# Mutating a minibinder against a Protochlamydia HIT domain-containing protein

The target is a HIT domain-containing protein from Protochlamydia.

Target sequence: MNIGNAPLLPNCPFCASSPLGERVTNRQILFGTRYWKVLFDHKPLTKGHLIVVPNEHRDTRFDLTAEECENLHEVQLRIKDVFQHVFGYCSNLQYEKNGLGIPHFQIHILPTSSKLHLLWLQIKLFIRTFPFPLWSLSDQRIEQLRREFTPPAEGIQF

Starting binder: MKRYRRRPVENQYAVALALYRLARRLFGGERRRLVDIVFLYAFPQYARQPLYLFEEVPDDDDQ

Predicted structure:
């Protein structure tokens, strides 16, 4: 009678259980924790544009578990340290998204150096709602960013 | 201990409206109608994503 069929998994680019999600993660990961992945956006609004997504498929912030919320705080602090190291500042613009095409909760985090940079990002974000094609970063460029944004491992010398 | 504040970007909607008014001023006739249509589509999508600025605040200790 019951042959133990699993439910169909969504074809989500951010789910750990999705083949597409595995490929996106391998390409764009900066770092991960037990509960979160921090990815480079492949169509960045500015250098260092990151996407923070839960490893589990969550539609909204209200679907997050207590453990996910606690760990998110640590992820946020780690990102601020990375920005401080790479840019010399840690201020950043954030917005949440679970857009119509990707129903997986996302936090977008954009390094923001000044009030003028903030204004420029606001303009770009508004223009991004227009239906224009966008250029994607190459694999090589993402690898360069990953090396730049990854601090040296403790105790490892080259 | 460092403190960080989350602040809404107060001028988020004003910036979008200023861009709209500028575009209407630069284009006339049929192009202005297109500007109006694009804004009507784009603004709700933009407004759905409230923007927050995360920034370090001064410590009120003597550091």
């Amino acid at each position: 009678m019951n042959i133990g069929n699993a439910p169909l998994l969504p074809n989500c680019p951010f789910c750990a259980s999705s083949p597409l999600g595995e490929r996106v993660t391998n390409r764009q990961i900066l770092f991960g924790t037990r509960y979160w992945k921090v990815l480079f956006d492949h169509k960045p609004l500015t250098k260092g544009h990151l996407i923070v997504v839960p490893n589990e498929h969550r539609d909204t912030r209200f679907d997050l578990t207590a453990e996910e919320c606690e760990n998110l705080h640590e992820v946020q602090l780690r990102i601020k340290d990375v920005f401080q190291h790479v840019f010399g500042y840690c201020s950043n613009l954030q917005y949440e998204k679970n857009g119509l095409g990707i129903p997986h909760f996302q936090i977008h985090i954009l390094p923001t150096s000044s009030k003028l940079h903030l204004l420029w990002l606001q303009i770009k974000l508004f223009i991004r709602t227009f239906p224009f094609p966008l250029w994607s970063l190459s694999d090589q460029r993402i690898e360069q960013l990953r090396r730049e944004f990854t601090p040296p491992a403790e105790g490892i010398q080259f | 201990m460092k403190r960080y504040r989350r602040r809404p970007v107060e001028n988020q909607y004003a910036v979008a409206l200023a861009l709209y008014r500028l575009a209407r001023r630069l284009f006339g006739g049929e192009r202005r109608r297109l500007v109006d249509i694009v804004f009507l589509y784009a603004f709700p999508q933009y407004a759905r994503q409230p923007l927050y600025l995360f920034e370090e605040v001064p410590d009120d200790d003597d550091q």

All structures and changes in binding described here are predicted, not measured.

## Glutamine 49 to leucine and proline 50 to isoleucine

In a binder loop, Gln49 rests on the target's Tyr95, while Pro50 grazes Gln94 and Tyr95. What is the expected effect of these mutations on binding?

Result: They are expected to diminish it greatly. No reliable binding pose emerges. Losing proline may loosen the loop, but neither mutation is tested alone.

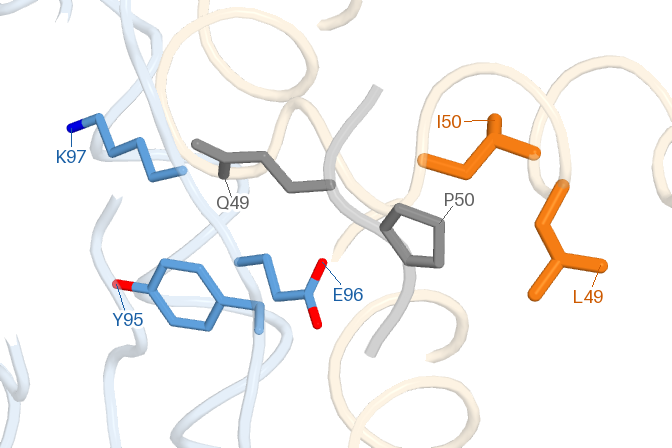
Leu49 and Ile50 overlaid on the earlier pose near target Tyr95, Glu96 and Lys97, with old side chains gray, new ones orange and target residues blue. Throughout, dashed lines are the polar contacts of just the one model drawn; the text counts only contacts that most of the models share.

## Valine 15 to methionine and arginine 48 to tyrosine

Val15, in the binder's first helix, contacts target Leu119 and Gln122. Arg48, in its second, brushes target Leu100. What would you expect from this pair?

Result: Expect weaker binding. Met15 keeps Leu119 but loses Gln122, and Tyr48 finds no steady partner. Compact valine may fit better, though either mutation could be responsible.

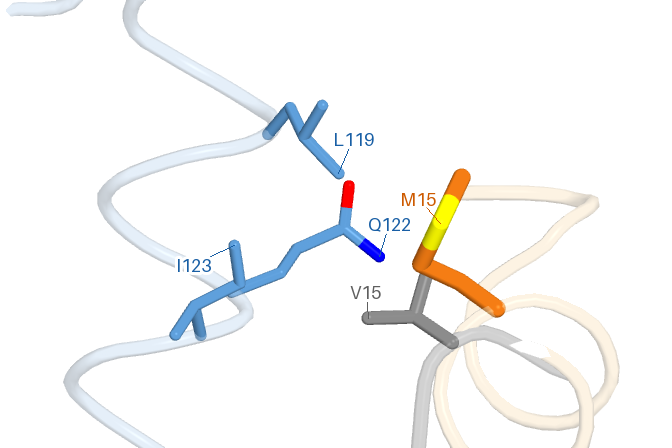
Valine 15 to methionine, beside target Leu119, Gln122 and Ile123.

## Tyrosine 4 to aspartate

Tyr4, on the binder's first strand, lies against target Lys80 and Cys90. Which way does predicted affinity move?

Result: Sharply downward. The mutant cannot be placed confidently on the target. Aspartate could in principle pair with lysine, so the ring's broad packing surface probably matters more than an opposite charge.

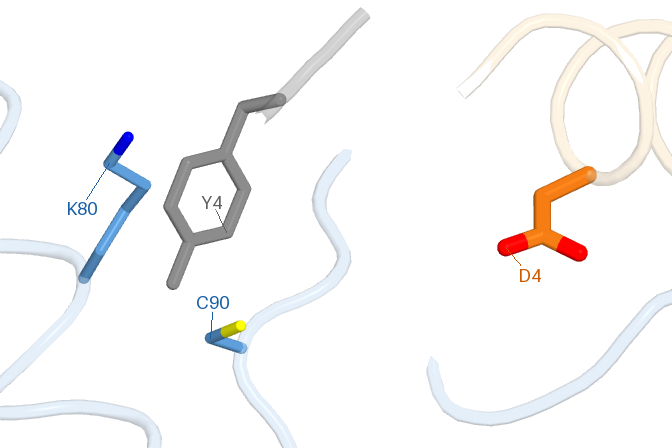
Tyrosine 4 to aspartate, overlaid on the earlier pose near target Lys80 and Cys90.

## Glutamine 49 to methionine

The binder's loop residue Gln49 touches Tyr95 on a target strand. Is predicted binding up, down or flat?

Result: Up, and this becomes the best design so far. Met49 reaches both Tyr95 and Lys97 of the target; its flexible, nonpolar chain likely suits the ring and lysine's hydrocarbon stem. Elsewhere, binder Tyr46 gains target Thr129, binder Leu51 gains Leu93, and binder Tyr4 hydrogen-bonds to Asn92.

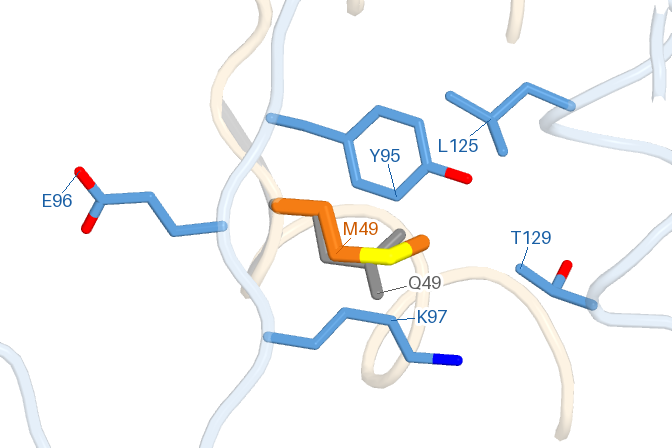
Glutamine 49 to methionine, with target Tyr95, Glu96 and Lys97.

## Methionine 49 to serine

The binder's new Met49 spans target Tyr95 and Lys97. What does serine do to predicted affinity?

Result: It lowers it. Ser49 still touches Tyr95 and adds a hydrogen bond to the backbone of target Glu96, but loses Lys97. That bond apparently does not repay the lost packing, and methionine stays.

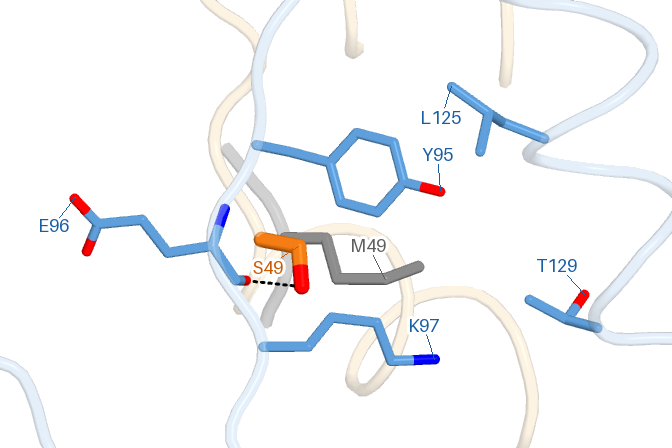
Methionine 49 to serine, with target Tyr95, Glu96 and Lys97.

## Arginine 48 to glutamine and tyrosine 52 to phenylalanine

Binder Arg48 now leans on target Leu100, and Tyr52, on the binder's second strand, forms a backbone hydrogen bond with target Gln94. Is this mutant an upgrade or a downgrade?

Result: A large predicted downgrade, with no dependable pose. Phenylalanine can make the same backbone bond, so the cause may be the missing hydroxyl, the missing arginine or both.

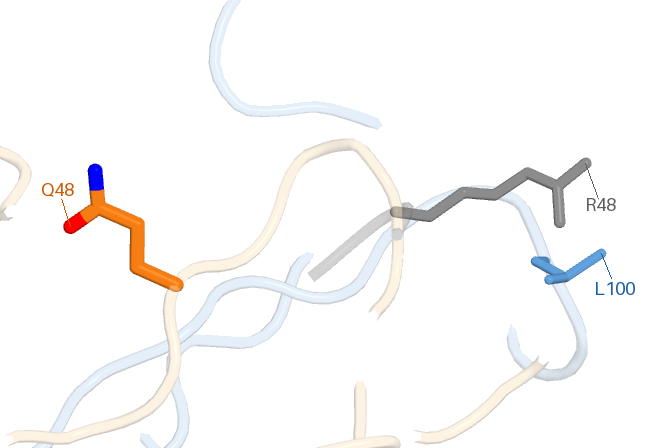
Arginine 48 to glutamine, overlaid on the earlier pose near target Leu100.

## Valine 38 to leucine

Val38, in the binder's second helix, sits against target Phe130. How is leucine expected to affect binding?

Result: It is expected to have little effect. Leu38 also meets Phe130, suggesting that either nonpolar side chain serves this ring. Valine is retained.

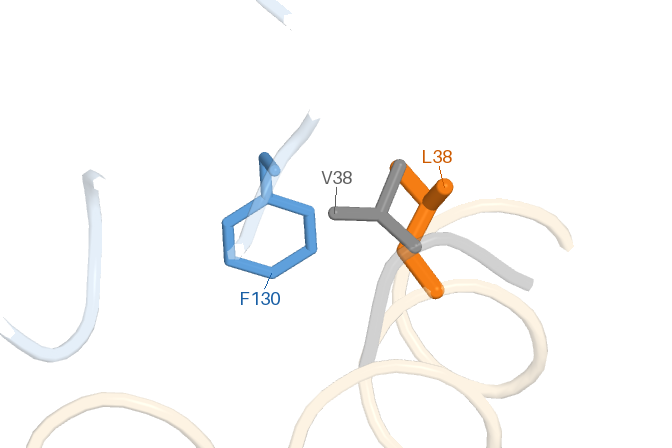
Valine 38 to leucine, beside target Phe130.

## Leucine 51 to valine and phenylalanine 54 to threonine

The binder's loop residue Leu51 nestles among target Leu93, Tyr95 and Leu125. Phe54, on its second strand, contacts target Gln94 and bonds backbone to backbone with Asn92. What would you expect here?

Result: Expect much weaker binding. Val51 loses Tyr95, and Thr54 keeps the backbone bond but loses Gln94. Both smaller side chains cover less of the target, which plausibly explains the drop, though their shares are unknown.

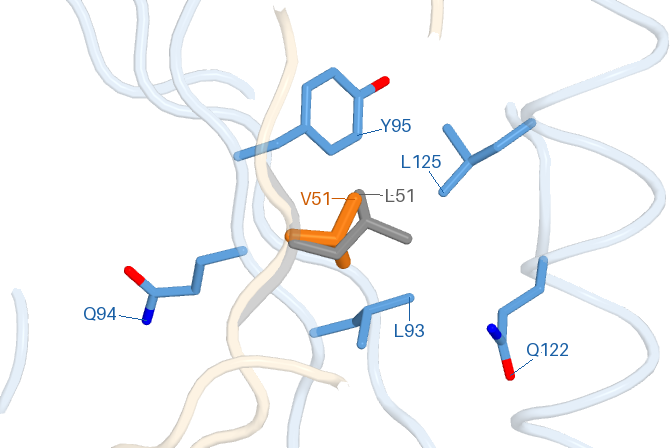
Leucine 51 to valine, among target Leu93, Tyr95 and Leu125.

## Phenylalanine 54 to tyrosine

Binder Phe54 pairs with the backbone of target Asn92 and rests on Gln94. Where does predicted affinity go?

Result: It stays about where it is. Tyr54 preserves both interactions, so the ring seems to do the packing while the hydroxyl adds little. Phenylalanine remains.

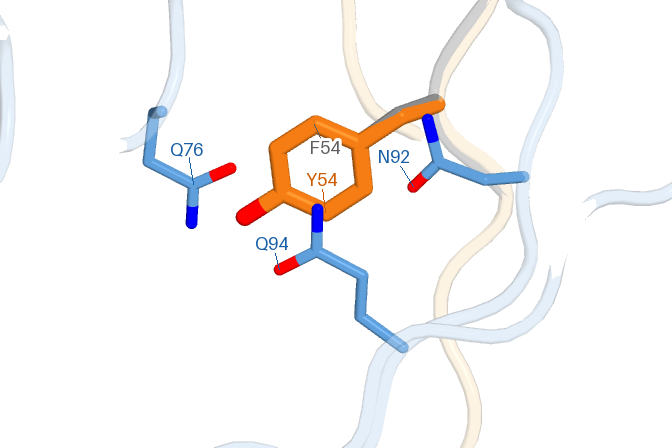
Phenylalanine 54 to tyrosine, with target Gln76, Asn92 and Gln94.

## Tyrosine 46 to methionine

Tyr46, in the binder's second helix, covers Leu125, Phe126 and Thr129 on a target helix. Does predicted binding go up, go down or stay flat?

Result: Down. Of those partners, Met46 keeps only Phe126. A broad ring probably bridges this patch better than a slender chain.

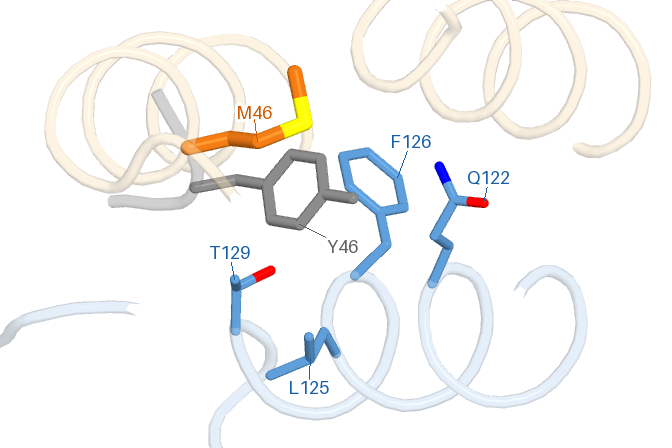
Tyrosine 46 to methionine, facing target Leu125, Phe126 and Thr129.

## Asparagine 11 to alanine and alanine 42 to leucine

Asn11, in a binder loop, hydrogen-bonds to target Gln122. Ala42, in the second helix, fits against target Phe126, Thr129 and Phe130. What do these mutations do to predicted affinity?

Result: They lower it. Ala11 cannot make the side-chain bond and only skims Gln122, while Leu42 keeps alanine's partners. The lost bond is a plausible cause, but crowding by leucine cannot be excluded.

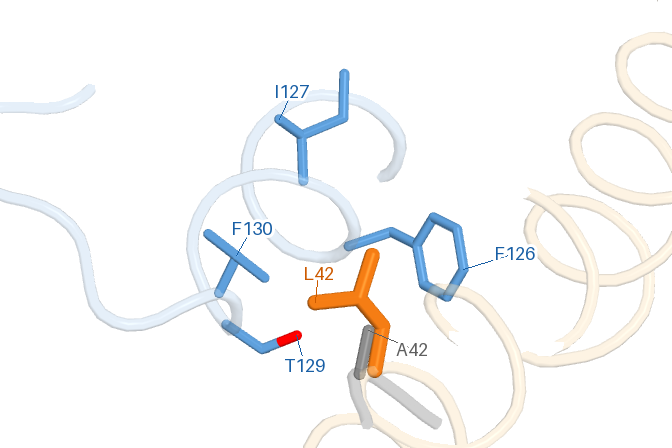
Alanine 42 to leucine, against target Phe126, Thr129 and Phe130.

## Leucine 51 to histidine

Binder Leu51 fills the space between target Leu93, Tyr95 and Leu125. Is histidine an upgrade or a downgrade?

Result: A severe predicted downgrade, leaving the pose uncertain. A polar, rigid ring is likely a poor match for this largely nonpolar site.

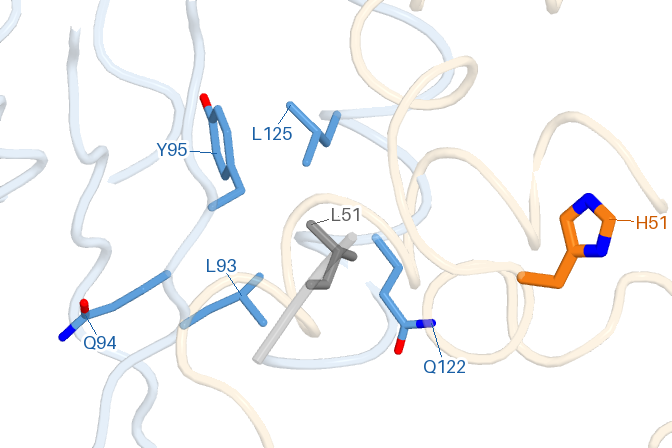
Leucine 51 to histidine, overlaid on the earlier pose among target Leu93, Tyr95 and Leu125.

## Tyrosine 52 to asparagine

Binder Tyr52 joins the target strand through a backbone hydrogen bond to Gln94. What effect on binding is expected?

Result: Binding is expected to fall steeply, and no convincing complex forms. A backbone contact alone does not explain this. Tyrosine may help hold the binder's strand in shape, and asparagine generally favors strands less.

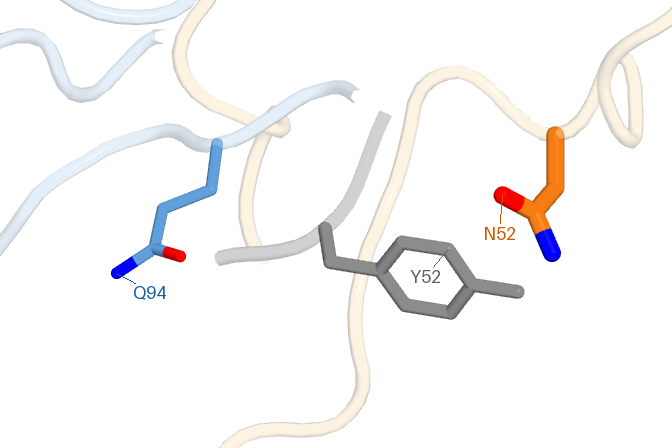
Tyrosine 52 to asparagine, overlaid on the earlier pose near target Gln94.

## Tyrosine 41 to phenylalanine and leucine 51 to glutamate

Tyr41, in the binder's second helix, touches target Pro131, and binder Leu51 contacts Leu93, Tyr95 and Leu125. What would you expect against the target?

Result: Expect far weaker binding, without a trustworthy pose. Burying glutamate's charge among nonpolar residues is the likelier cause, in line with the histidine mutant, although Phe41 is not tested separately.

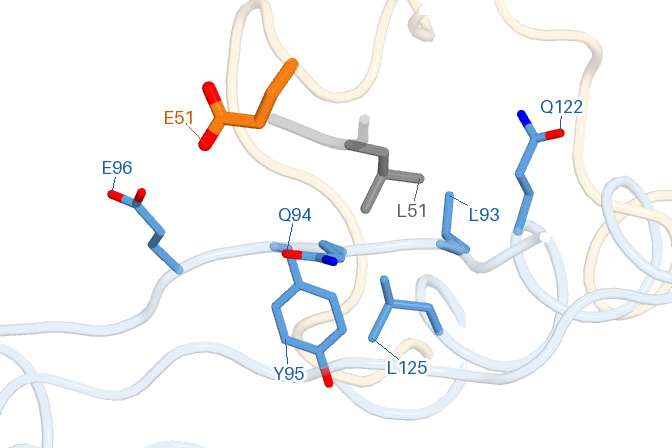
Leucine 51 to glutamate, overlaid on the earlier pose among target Leu93, Tyr95 and Leu125.

## Asparagine 11 to aspartate and leucine 53 to glutamate

Binder Asn11 hydrogen-bonds to target Gln122, and Leu53, on the binder's second strand, lies on target Thr112. In which direction does predicted affinity move?

Result: Far downward, with no clear placement on the target. Both mutations put a negative charge at the interface, where shedding water is costly. Either or both may be at fault.

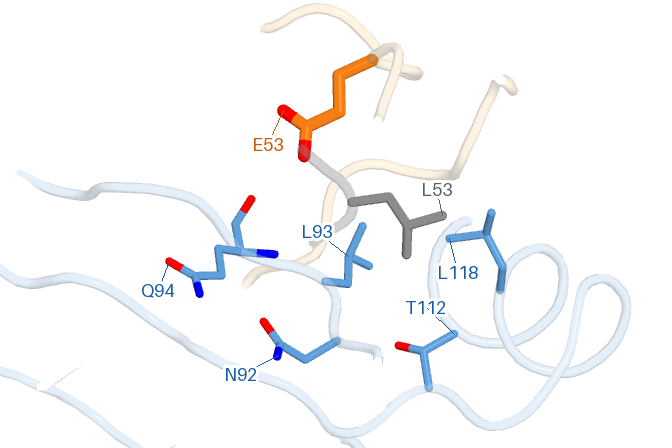
Leucine 53 to glutamate, overlaid on the earlier pose near target Leu93, Thr112 and Leu118.

## Tyrosine 13 to methionine and glutamine 45 to arginine

Tyr13, in the binder's first helix, has no lasting target contact. Gln45, in the second, rests on target Thr129. Up, down or flat for predicted binding?

Result: Up, making this the best design so far, with both mutations carried forward. Met13 also lacks a steady partner, and Arg45 still meets Thr129, so their contacts do not explain the gain or show which mutation helps. Elsewhere, binder Arg6 gains a hydrogen bond to target Gln94, binder Phe54 shifts from Gln94 to Lys80 and Asn92, and binder Leu51 loses Leu93.

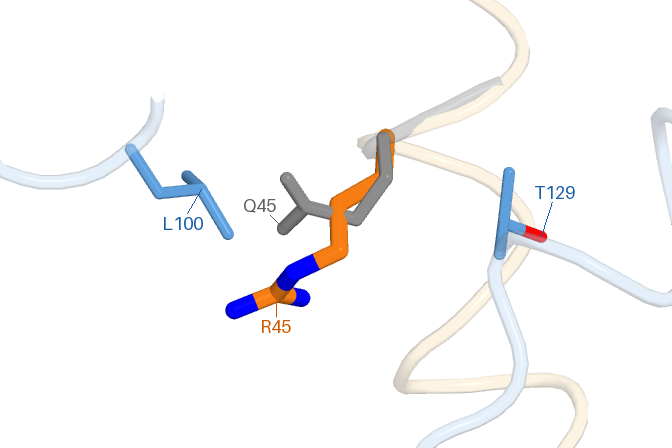
Glutamine 45 to arginine, with target Leu100 and Thr129.

## Tyrosine 52 to tryptophan

Binder Tyr52 still bonds through its backbone to target Gln94. What does tryptophan do to predicted affinity?

Result: It lowers it greatly, and no pose is well supported. Being aromatic is evidently not enough. Together with the asparagine and phenylalanine mutants, this hints at a need for tyrosine's particular shape, which its target contact does not explain.

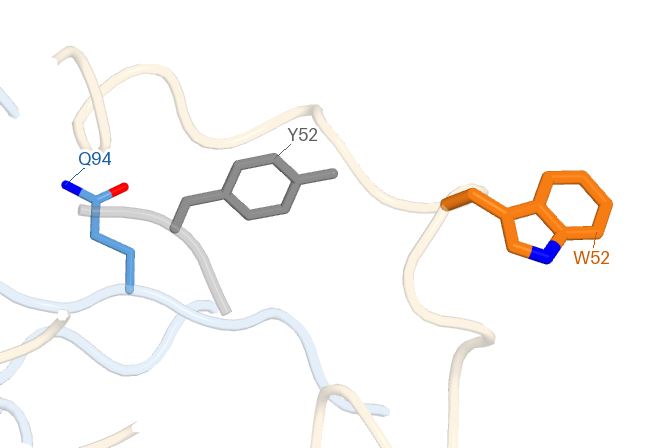
Tyrosine 52 to tryptophan, overlaid on the earlier pose near target Gln94.

## The final design and what the target wants

The best design overall carries tyrosine 13 to methionine, glutamine 45 to arginine and glutamine 49 to methionine. It is predicted to bind far better than the start, with a confidently modelled interface.

Final binder: MKRYRRRPVENQMAVALALYRLARRLFGGERRRLVDIVFLYAFPRYARMPLYLFEEVPDDDDQ

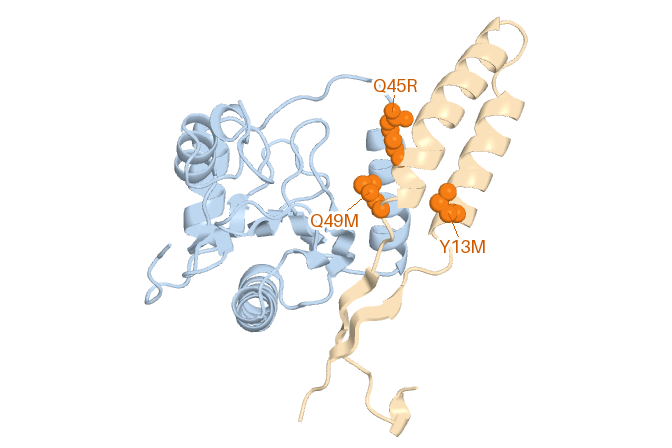
The final complex, with the target pale blue, the binder pale orange and side chains that differ from the start as orange spheres.

The predictions favor nonpolar cover for the target's surface from Leu119 to Phe130. Binder Tyr46 works best as a broad ring over Leu125, Phe126 and Thr129, and position 38 accepts valine or leucine against Phe130. Binder Val15, Ala42 and the hydrogen-bonding Asn11 seem worth keeping, though each changes only alongside another mutation.

Along the target's strand, the predictions favor backbone pairing from binder positions 52 and 54 to Gln94 and Asn92, with tyrosine at 52 and phenylalanine or tyrosine at 54. They also favor flexible, nonpolar Met49 across target Tyr95 and Lys97, Leu51 between Tyr95 and Leu125, and Tyr4 against Lys80 and Cys90. Met13 and Arg45 are supported only as a pair.

The modelled outcomes argue against polar or charged residues at binder position 51, aspartate at 4, smaller side chains at 46 or 49, and replacing Tyr52. Adding negative charge at 11 and 53 together is also disfavored.